# An antibody against a monooxygenase

The target, a monooxygenase from Hyphomicrobiales: MTTLLQFDFAFDGPWGKDLEPACRELADDIAAQPGLIWKLWGENPVARRSSGVYLFETPEAAEAYIAKHTPRLAAFGVADPGLSRFTLNLPLSRATRAPL

The starting antibody Fv: VH: QVQLTESGPGLVAPSQSLSITCTVSGFSLTSHGVHWVRQPPGKGLEWLVVIYTKGKKVYNSALKSRLSISKDNSKSQVFLKMNSLQTDDTAMYYCARRGWLDYWGQGTTLTVSS VL: DIELTQSPATLSVTPGDSVSLSCRASQSVLNFLHWYQQKSHESPRLLIKYTSTLESGIPSRFSGSGSGTDFTLSINSVETEDFGMYFCQQAVDWIYTFGGGTKLEIK

Folding the sequences together gives this model.
Amino acid sequence: MTTLLQFDFAFDGPWGKDLEPACRELADDIAAQPGLIWKLWGENPVARRSSGVYLFETPEAAEAYIAKHTPRLAAFGVADPGLSRFTLNLPLSRATRAPL
Amino acid sequence: QVQLTESGPGLVAPSQSLSITCTVSGFSLTSHGVHWVRQPPGKGLEWLVVIYTKGKKVYNSALKSRLSISKDNSKSQVFLKMNSLQTDDTAMYYCARRGWLDYWGQGTTLTVSS
Amino acid sequence: DIELTQSPATLSVTPGDSVSLSCRASQSVLNFLHWYQQKSHESPRLLIKYTSTLESGIPSRFSGSGSGTDFTLSINSVETEDFGMYFCQQAVDWIYTFGGGTKLEIK
């Protein structure tokens, strides 16, 4: 079943273009993650929060990613991220033009 | 100003237990994790353990059975305990902040000797 | 655990020389590789985080490069205050590890 995964956490920066050098190789690795369809990188510098929203082909692929990614977030100083898992409602998501 | 300060017993007999304290200032233990690292005399650095902001703990694989870590957020203190000390546990013990260890304490020496 | 191998173990140089220190990981650590300096009788000091990001207050003669399994710390025109130990450390997984260190000493 297609799985929607969200990490959401307090984050002190850097933001935008200043984040890219520290995360470029991480982003490339995430792009190659088995079963990942896509990831959206979200940030709110005013609220000092960051988010990743992911679409995975299966819940097993999402769980493998969670196990791999949580220590990497801890290395960035994010030890206890908010984590939410959802089964994708595919018909409603398509009706609102979700990318796949 | 971020500061970490280690304090411990200095000298301990073999088979006894170690307790050392890391006292932090300039940041909250609810905002950053704290790591312990040791360095035997004339040797390299060995990562021991981390305690994260909400209490998750990760231990060095080889030492897991002998280590424990805890903290008191209101006192800004992190506590390391190591059981069954041997002479090769003689080292400088440091606490450090974050995943890239941006601030270190000055260290406290532990000598394990009869 | 991820093993980090530093080479050479000792590097003897004259002030003004430029040097490169190597760190090799047993498996990919992406760019989650940090460098520390430790002078005699001092605590380690963070020099470089995430392979190439210079920590605030560190002189620009220090630089880092590499990715994956092969990493280099470069010191352009070594100064007398640069002699000491250099350690790499990985943070890609839950259990962190340090390299064995490279001693930079005066020739």

The antibody sits on two target helices, one carrying A22, L26 and D29 and the other running from T70 to F76, and on a loop holding A79 and D80. Antibody residues are marked H: (heavy) or L: (light) and numbered sequentially along each chain; target residues have no prefix.

All structures and binding effects here are model predictions, and experiments could disagree. Each variant is built on the best design so far and compared with it.

## The T70–F76 helix and its surroundings

L:A91 grazes P71 and A75. Does L:A91->L affect binding? It seems to: predicted binding weakens greatly, and the model cannot place the antibody reliably. Leucine may be too bulky for a spot so near the helix.

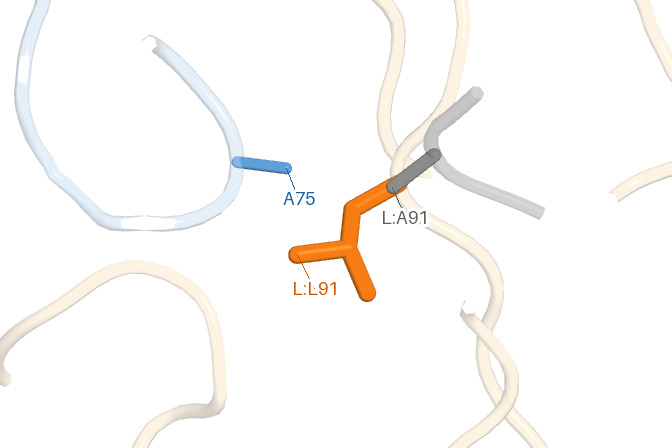
L:A91->L beside A75, with the old side chain gray, the new one orange and the target blue. In every panel, a dashed line is a polar contact in that particular model; the discussion ignores those that don't recur across predictions.

H:Y52 rests on A74 and A79. Which way does H:Y52->R shift affinity? Sharply downward, in the prediction, with no dependable pose. Two alanines probably suit an aromatic face better than a flexible, charged chain.

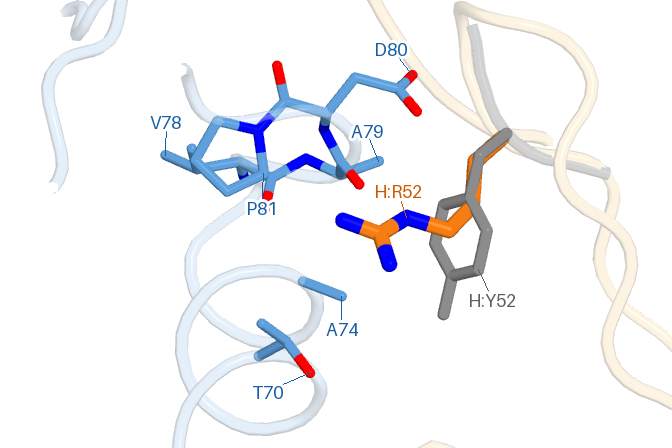
H:Y52->R, overlaid on the earlier pose, near A74, A79 and D80.

L:L30 lies against L26 and D29, and L:V92 against R72. Do L:L30->F and L:V92->A make the association less stable? Yes, the model expects it to be far less stable and finds no clear pose. The ring may crowd L26, or alanine may leave a gap at R72.

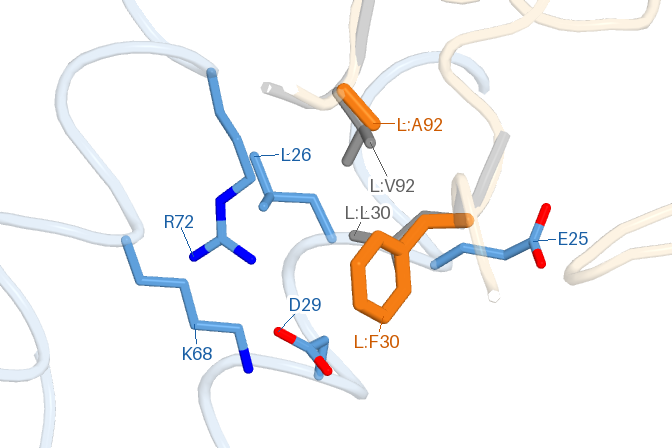
L:L30->F and L:V92->A, overlaid on the earlier pose, near L26, D29 and R72.

H:W100 covers A75 and F76, while L:N31 hydrogen-bonds to the backbone of A22. Do H:W100->M and L:N31->H affect binding? They seem to: computed binding is much weaker and the placement uncertain. Losing either the broad ring or the amide's geometry could be responsible.

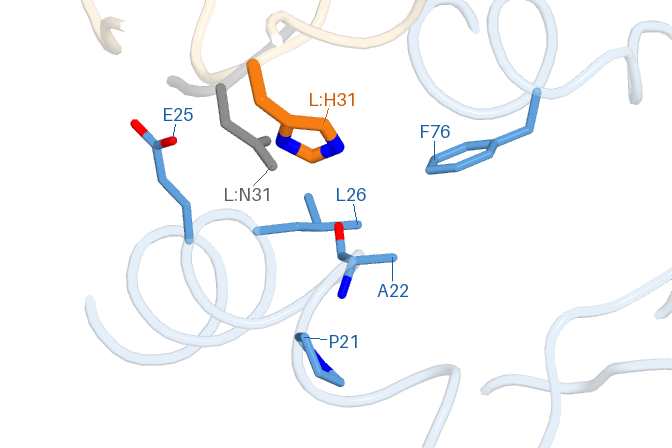
L:N31->H near A22, E25 and F76.

H:Y52 contacts A74 and A79; L:Y50 touches F76 and hydrogen-bonds to the backbone of A75 and F76. Where do H:Y52->S and L:Y50->N send affinity? Predicted affinity falls steeply, and no convincing pose emerges. Each substitution removes a ring from a nonpolar patch, though their effects cannot be separated.

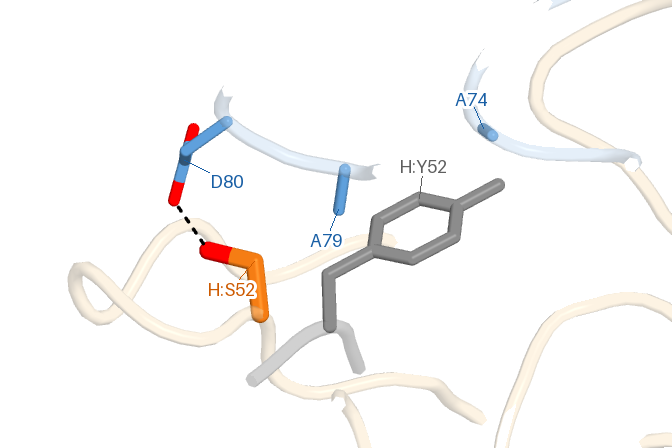
H:Y52->S near A74, A79 and D80.

L:Y96 only brushes A75. Does L:Y96->F destabilize the association? Yes, heavily according to the model, which settles on no pose. Only a hydroxyl is lost, and so faint a contact does not explain the result.

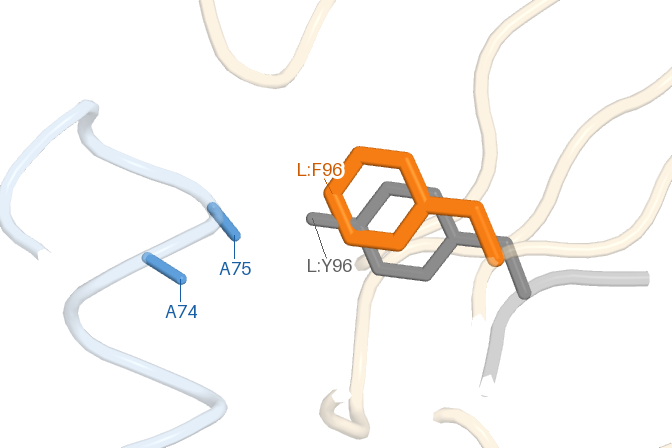
L:Y96->F beside A74 and A75.

## The CDR-H2 and CDR-L3 edges

H:K56 has no lasting target contact, and L:D93 just reaches P71. Do H:K56->S and L:D93->A matter for binding? They appear to: predicted binding is far weaker, with no trustworthy pose. Two charges disappear, but the contacts offer no explanation.

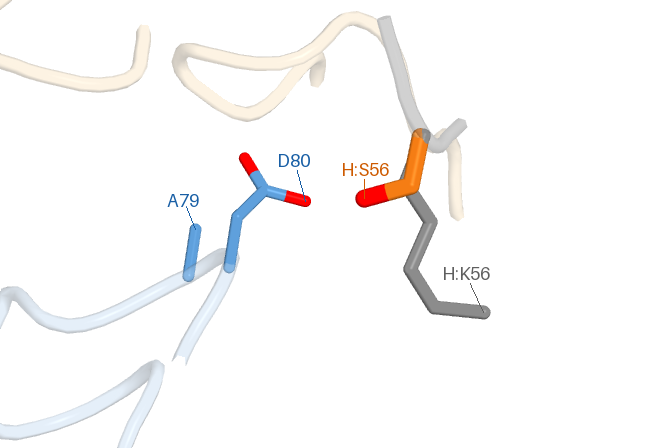
H:K56->S, overlaid on the earlier pose, near A79 and D80.

H:W100 meets A75 and F76, and L:W94 spans T70, P71 and A74. In which direction do H:W100->D and L:W94->Y move affinity? Strongly downward, the model suggests, and the pose is unresolved. Aspartate beside a nonpolar patch is a plausible cause, although tyrosine also offers less surface than tryptophan.

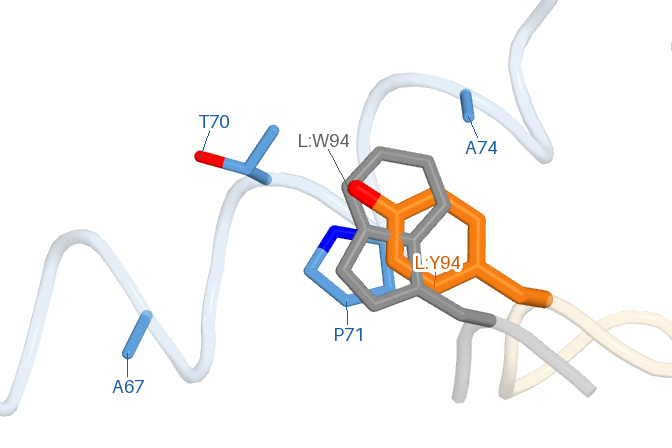
L:W94->Y near T70, P71 and A74.

L:D93 skims P71. Is the association less stable with L:D93->L alone? Yes, much less in the prediction, which gives no firm placement. The aspartate may help shape its loop or favor the nearby R72, but its one slight contact establishes neither.

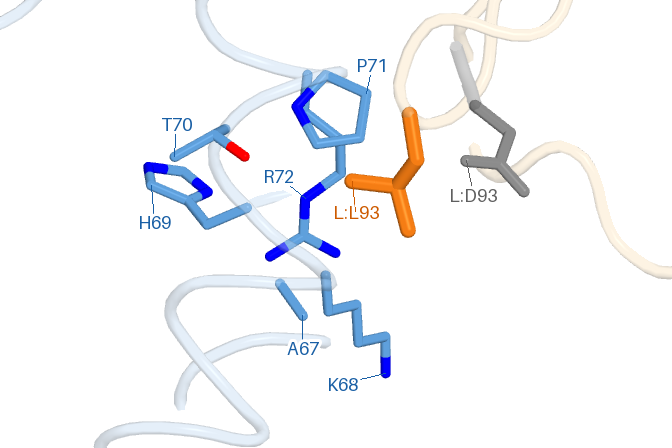
L:D93->L, overlaid on the earlier pose, near P71 and R72.

H:K54 leans on D80. Does H:K54->V affect binding? It seems to: modelled binding weakens severely, and the pose becomes doubtful. Valine probably lacks both the reach and the positive charge that suit this acidic residue.

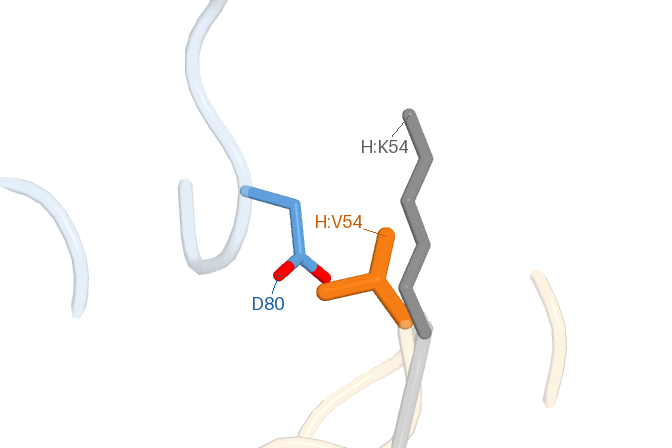
H:K54->V, overlaid on the earlier pose, near D80.

H:W100 sits on A75 and F76, and L:D93 grazes P71. Which way do H:W100->L and L:D93->F push affinity? Far downward, as computed, without a reliable pose. A nonpolar replacement for L:D93 has already fared poorly alone, so the cost of losing tryptophan is unclear.

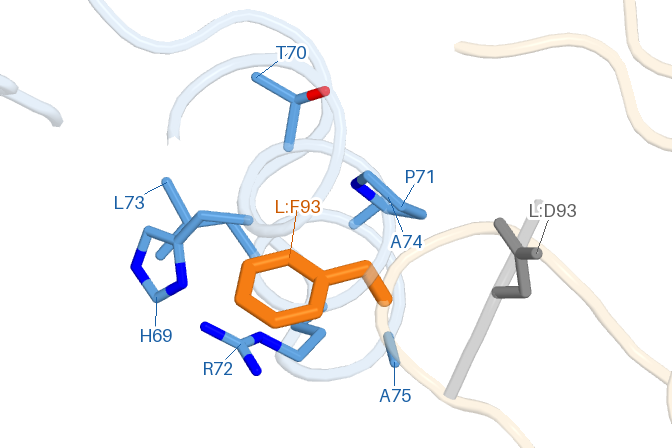
L:D93->F, overlaid on the earlier pose, near P71, R72 and A74.

## The light chain across both helices

L:Y50 touches F76 and hydrogen-bonds to the backbone of A75 and F76; L:V92 contacts R72. Do L:Y50->F and L:V92->I make the association less stable? No, it is predicted to become much more stable, and both substitutions are carried forward.

L:F50 still lies against F76, without the hydrogen bonds, and L:I92 stays on R72. The ring may matter more than its hydroxyl, and isoleucine may better cover arginine's hydrocarbon stem. Neither substitution can be credited alone.

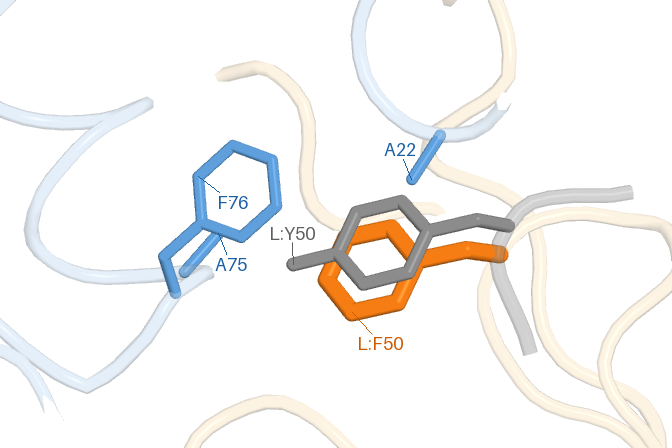
L:Y50->F near A22, A75 and F76.

L:L30 contacts L26 and D29, while L:D93 lightly touches P71. Do L:L30->K and L:D93->Y alter binding? They seem to: predicted binding is far poorer, with no settled pose. Lysine could pair with D29 in principle but may suit L26 badly, and the loss of L:D93 could account for the result by itself.

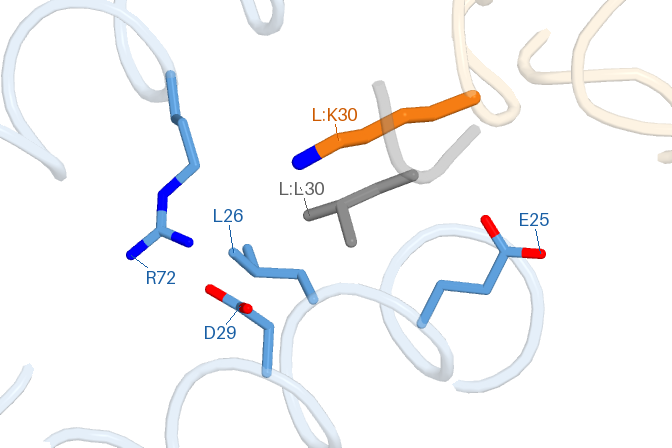
L:L30->K near E25, L26 and D29.

## In and around CDR-H3

H:S31 makes no consistent target contact, and H:G99 brushes A75. Which way do H:S31->K and H:G99->A shift affinity? Upward; predicted affinity rises, and both are kept.

H:A99 now sits against A75, while H:K31 stays clear of the target. The methyl may fill a gap or stiffen the loop, and lysine may favor the acidic surface from a distance; the pairing leaves this open.

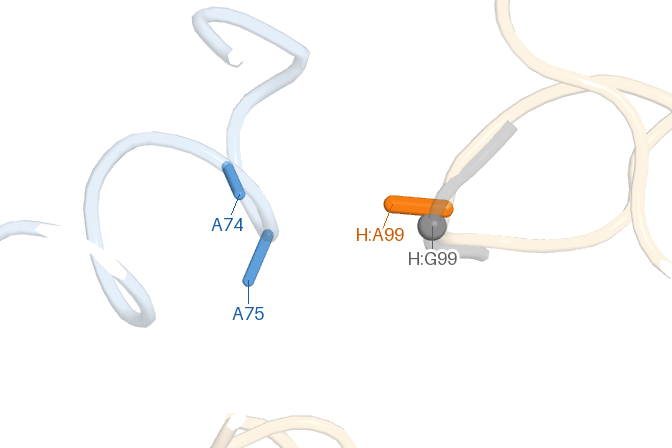
H:G99->A beside A74 and A75.

H:L101 has no persistent contact with the target. Does H:L101->E destabilize the association? No, the modelled association becomes more stable, and the substitution is kept.

H:E101 makes no steady contact either. However, H:W100 gains contacts with P14 and A22, and L:N31 with E25, while H:A99 loses its packing on A75. The effect is probably indirect, through a shift in the loop or the pose.

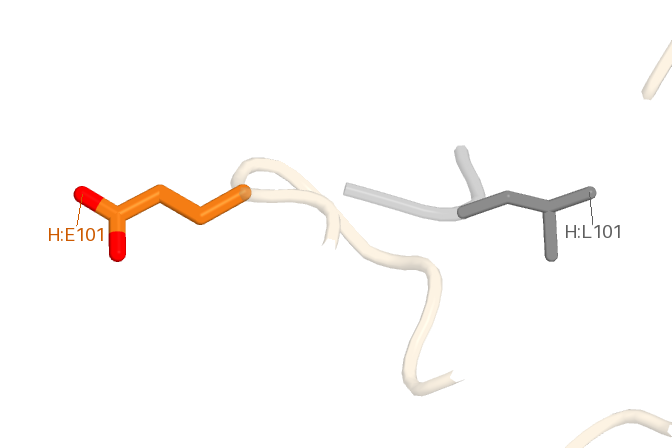
H:L101->E, with the old binder overlaid on the new pose and no target residue close enough to draw.

H:W100 now touches P14, A22 and F76, and L:F32 contacts L26, R72, A75 and F76. Do H:W100->Y and L:F32->A affect binding? They seem to: expected binding weakens drastically, and no credible pose remains. Alanine removes a ring that bridges both helices, and tyrosine may not span tryptophan's patch; either could be costly.

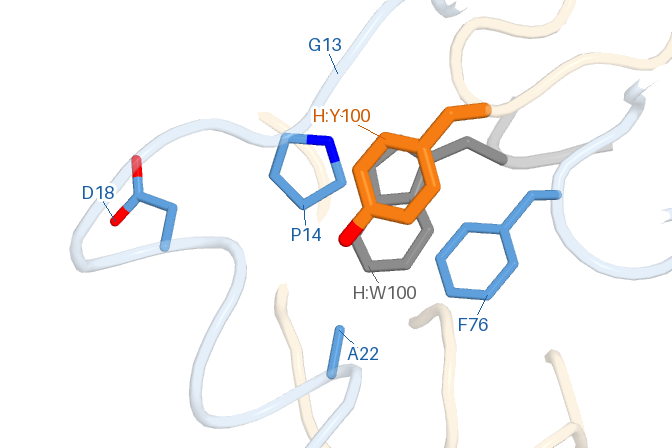
H:W100->Y near P14, A22 and F76.

## Contacts with charged target residues

H:K54 rests on D80 and forms a salt bridge with it. L:N31 hydrogen-bonds to the backbone of A22 and meets E25 through packing and a backbone hydrogen bond. Where do H:K54->R and L:N31->I take affinity? Sharply downward, in the prediction.

H:R54 keeps the salt bridge, but L:I31 loses the hydrogen bonds and merely grazes A22, C23, E25, L26 and F76. H:W100 and L:F50 also come off A22, and L:I92 off R72. This points toward the lost asparagine, though neither substitution is tested alone.

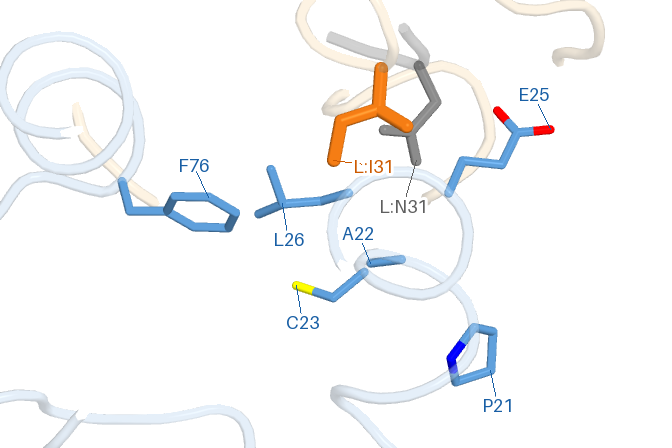
L:N31->I near A22, E25 and F76.

L:I92 lies against R72. Does L:I92->P make the association less stable? Yes, it is predicted to be far less stable.

L:P92 only skims P71 and R72. L:L30 loses contact with L26, L:F50 with A75, and the framework residue L:S67 loses a hydrogen bond to E25. Proline probably covers R72 poorly and may distort the loop, displacing the light chain.

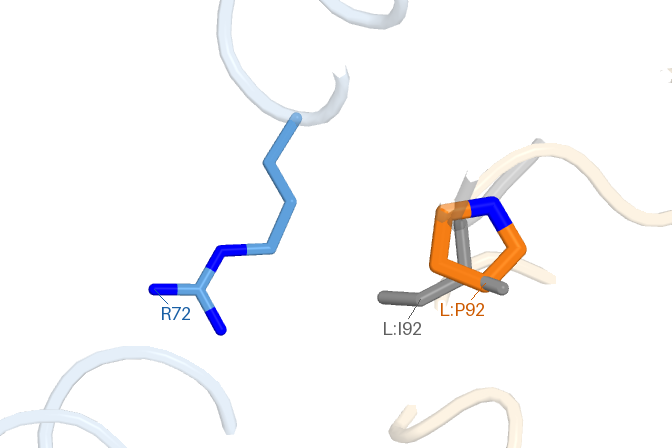
L:I92->P beside R72.

## What the target favors

The best design overall combines L:Y50->F, L:V92->I, H:S31->K, H:G99->A and H:L101->E. It is predicted to bind far better than the starting antibody, with a confidently modelled interface.

Its sequence: VH: QVQLTESGPGLVAPSQSLSITCTVSGFSLTKHGVHWVRQPPGKGLEWLVVIYTKGKKVYNSALKSRLSISKDNSKSQVFLKMNSLQTDDTAMYYCARRAWEDYWGQGTTLTVSS VL: DIELTQSPATLSVTPGDSVSLSCRASQSVLNFLHWYQQKSHESPRLLIKFTSTLESGIPSRFSGSGSGTDFTLSINSVETEDFGMYFCQQAIDWIYTFGGGTKLEIK

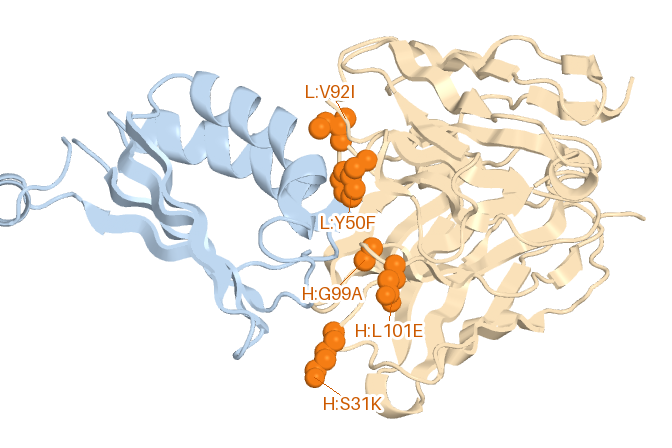
The whole complex, with the target pale blue, the binder pale orange and side chains that differ from the start as orange spheres.

The predictions favor aromatic cover for the target's nonpolar surface. L:F32, L:F50 and H:W100 surround F76, H:Y52 lies on A74 and A79, and L:W94 on T70 and P71. Branched aliphatic side chains suit the flanks, with L:L30 on L26 and D29, and L:I92 on R72.

Polar partners are favored at the edges: a positive side chain at H:54 for D80, asparagine at L:31 for A22 and E25, and L:S67 for E25. Glutamate at H:101 appears to help indirectly.

The predictions argue against bulk at L:91, proline at L:92, arginine at H:52, valine at H:54, and replacing L:D93 or removing the hydroxyl of L:Y96, however slight their contacts. Every variant that replaces H:W100 also fares poorly, though each carries a second substitution.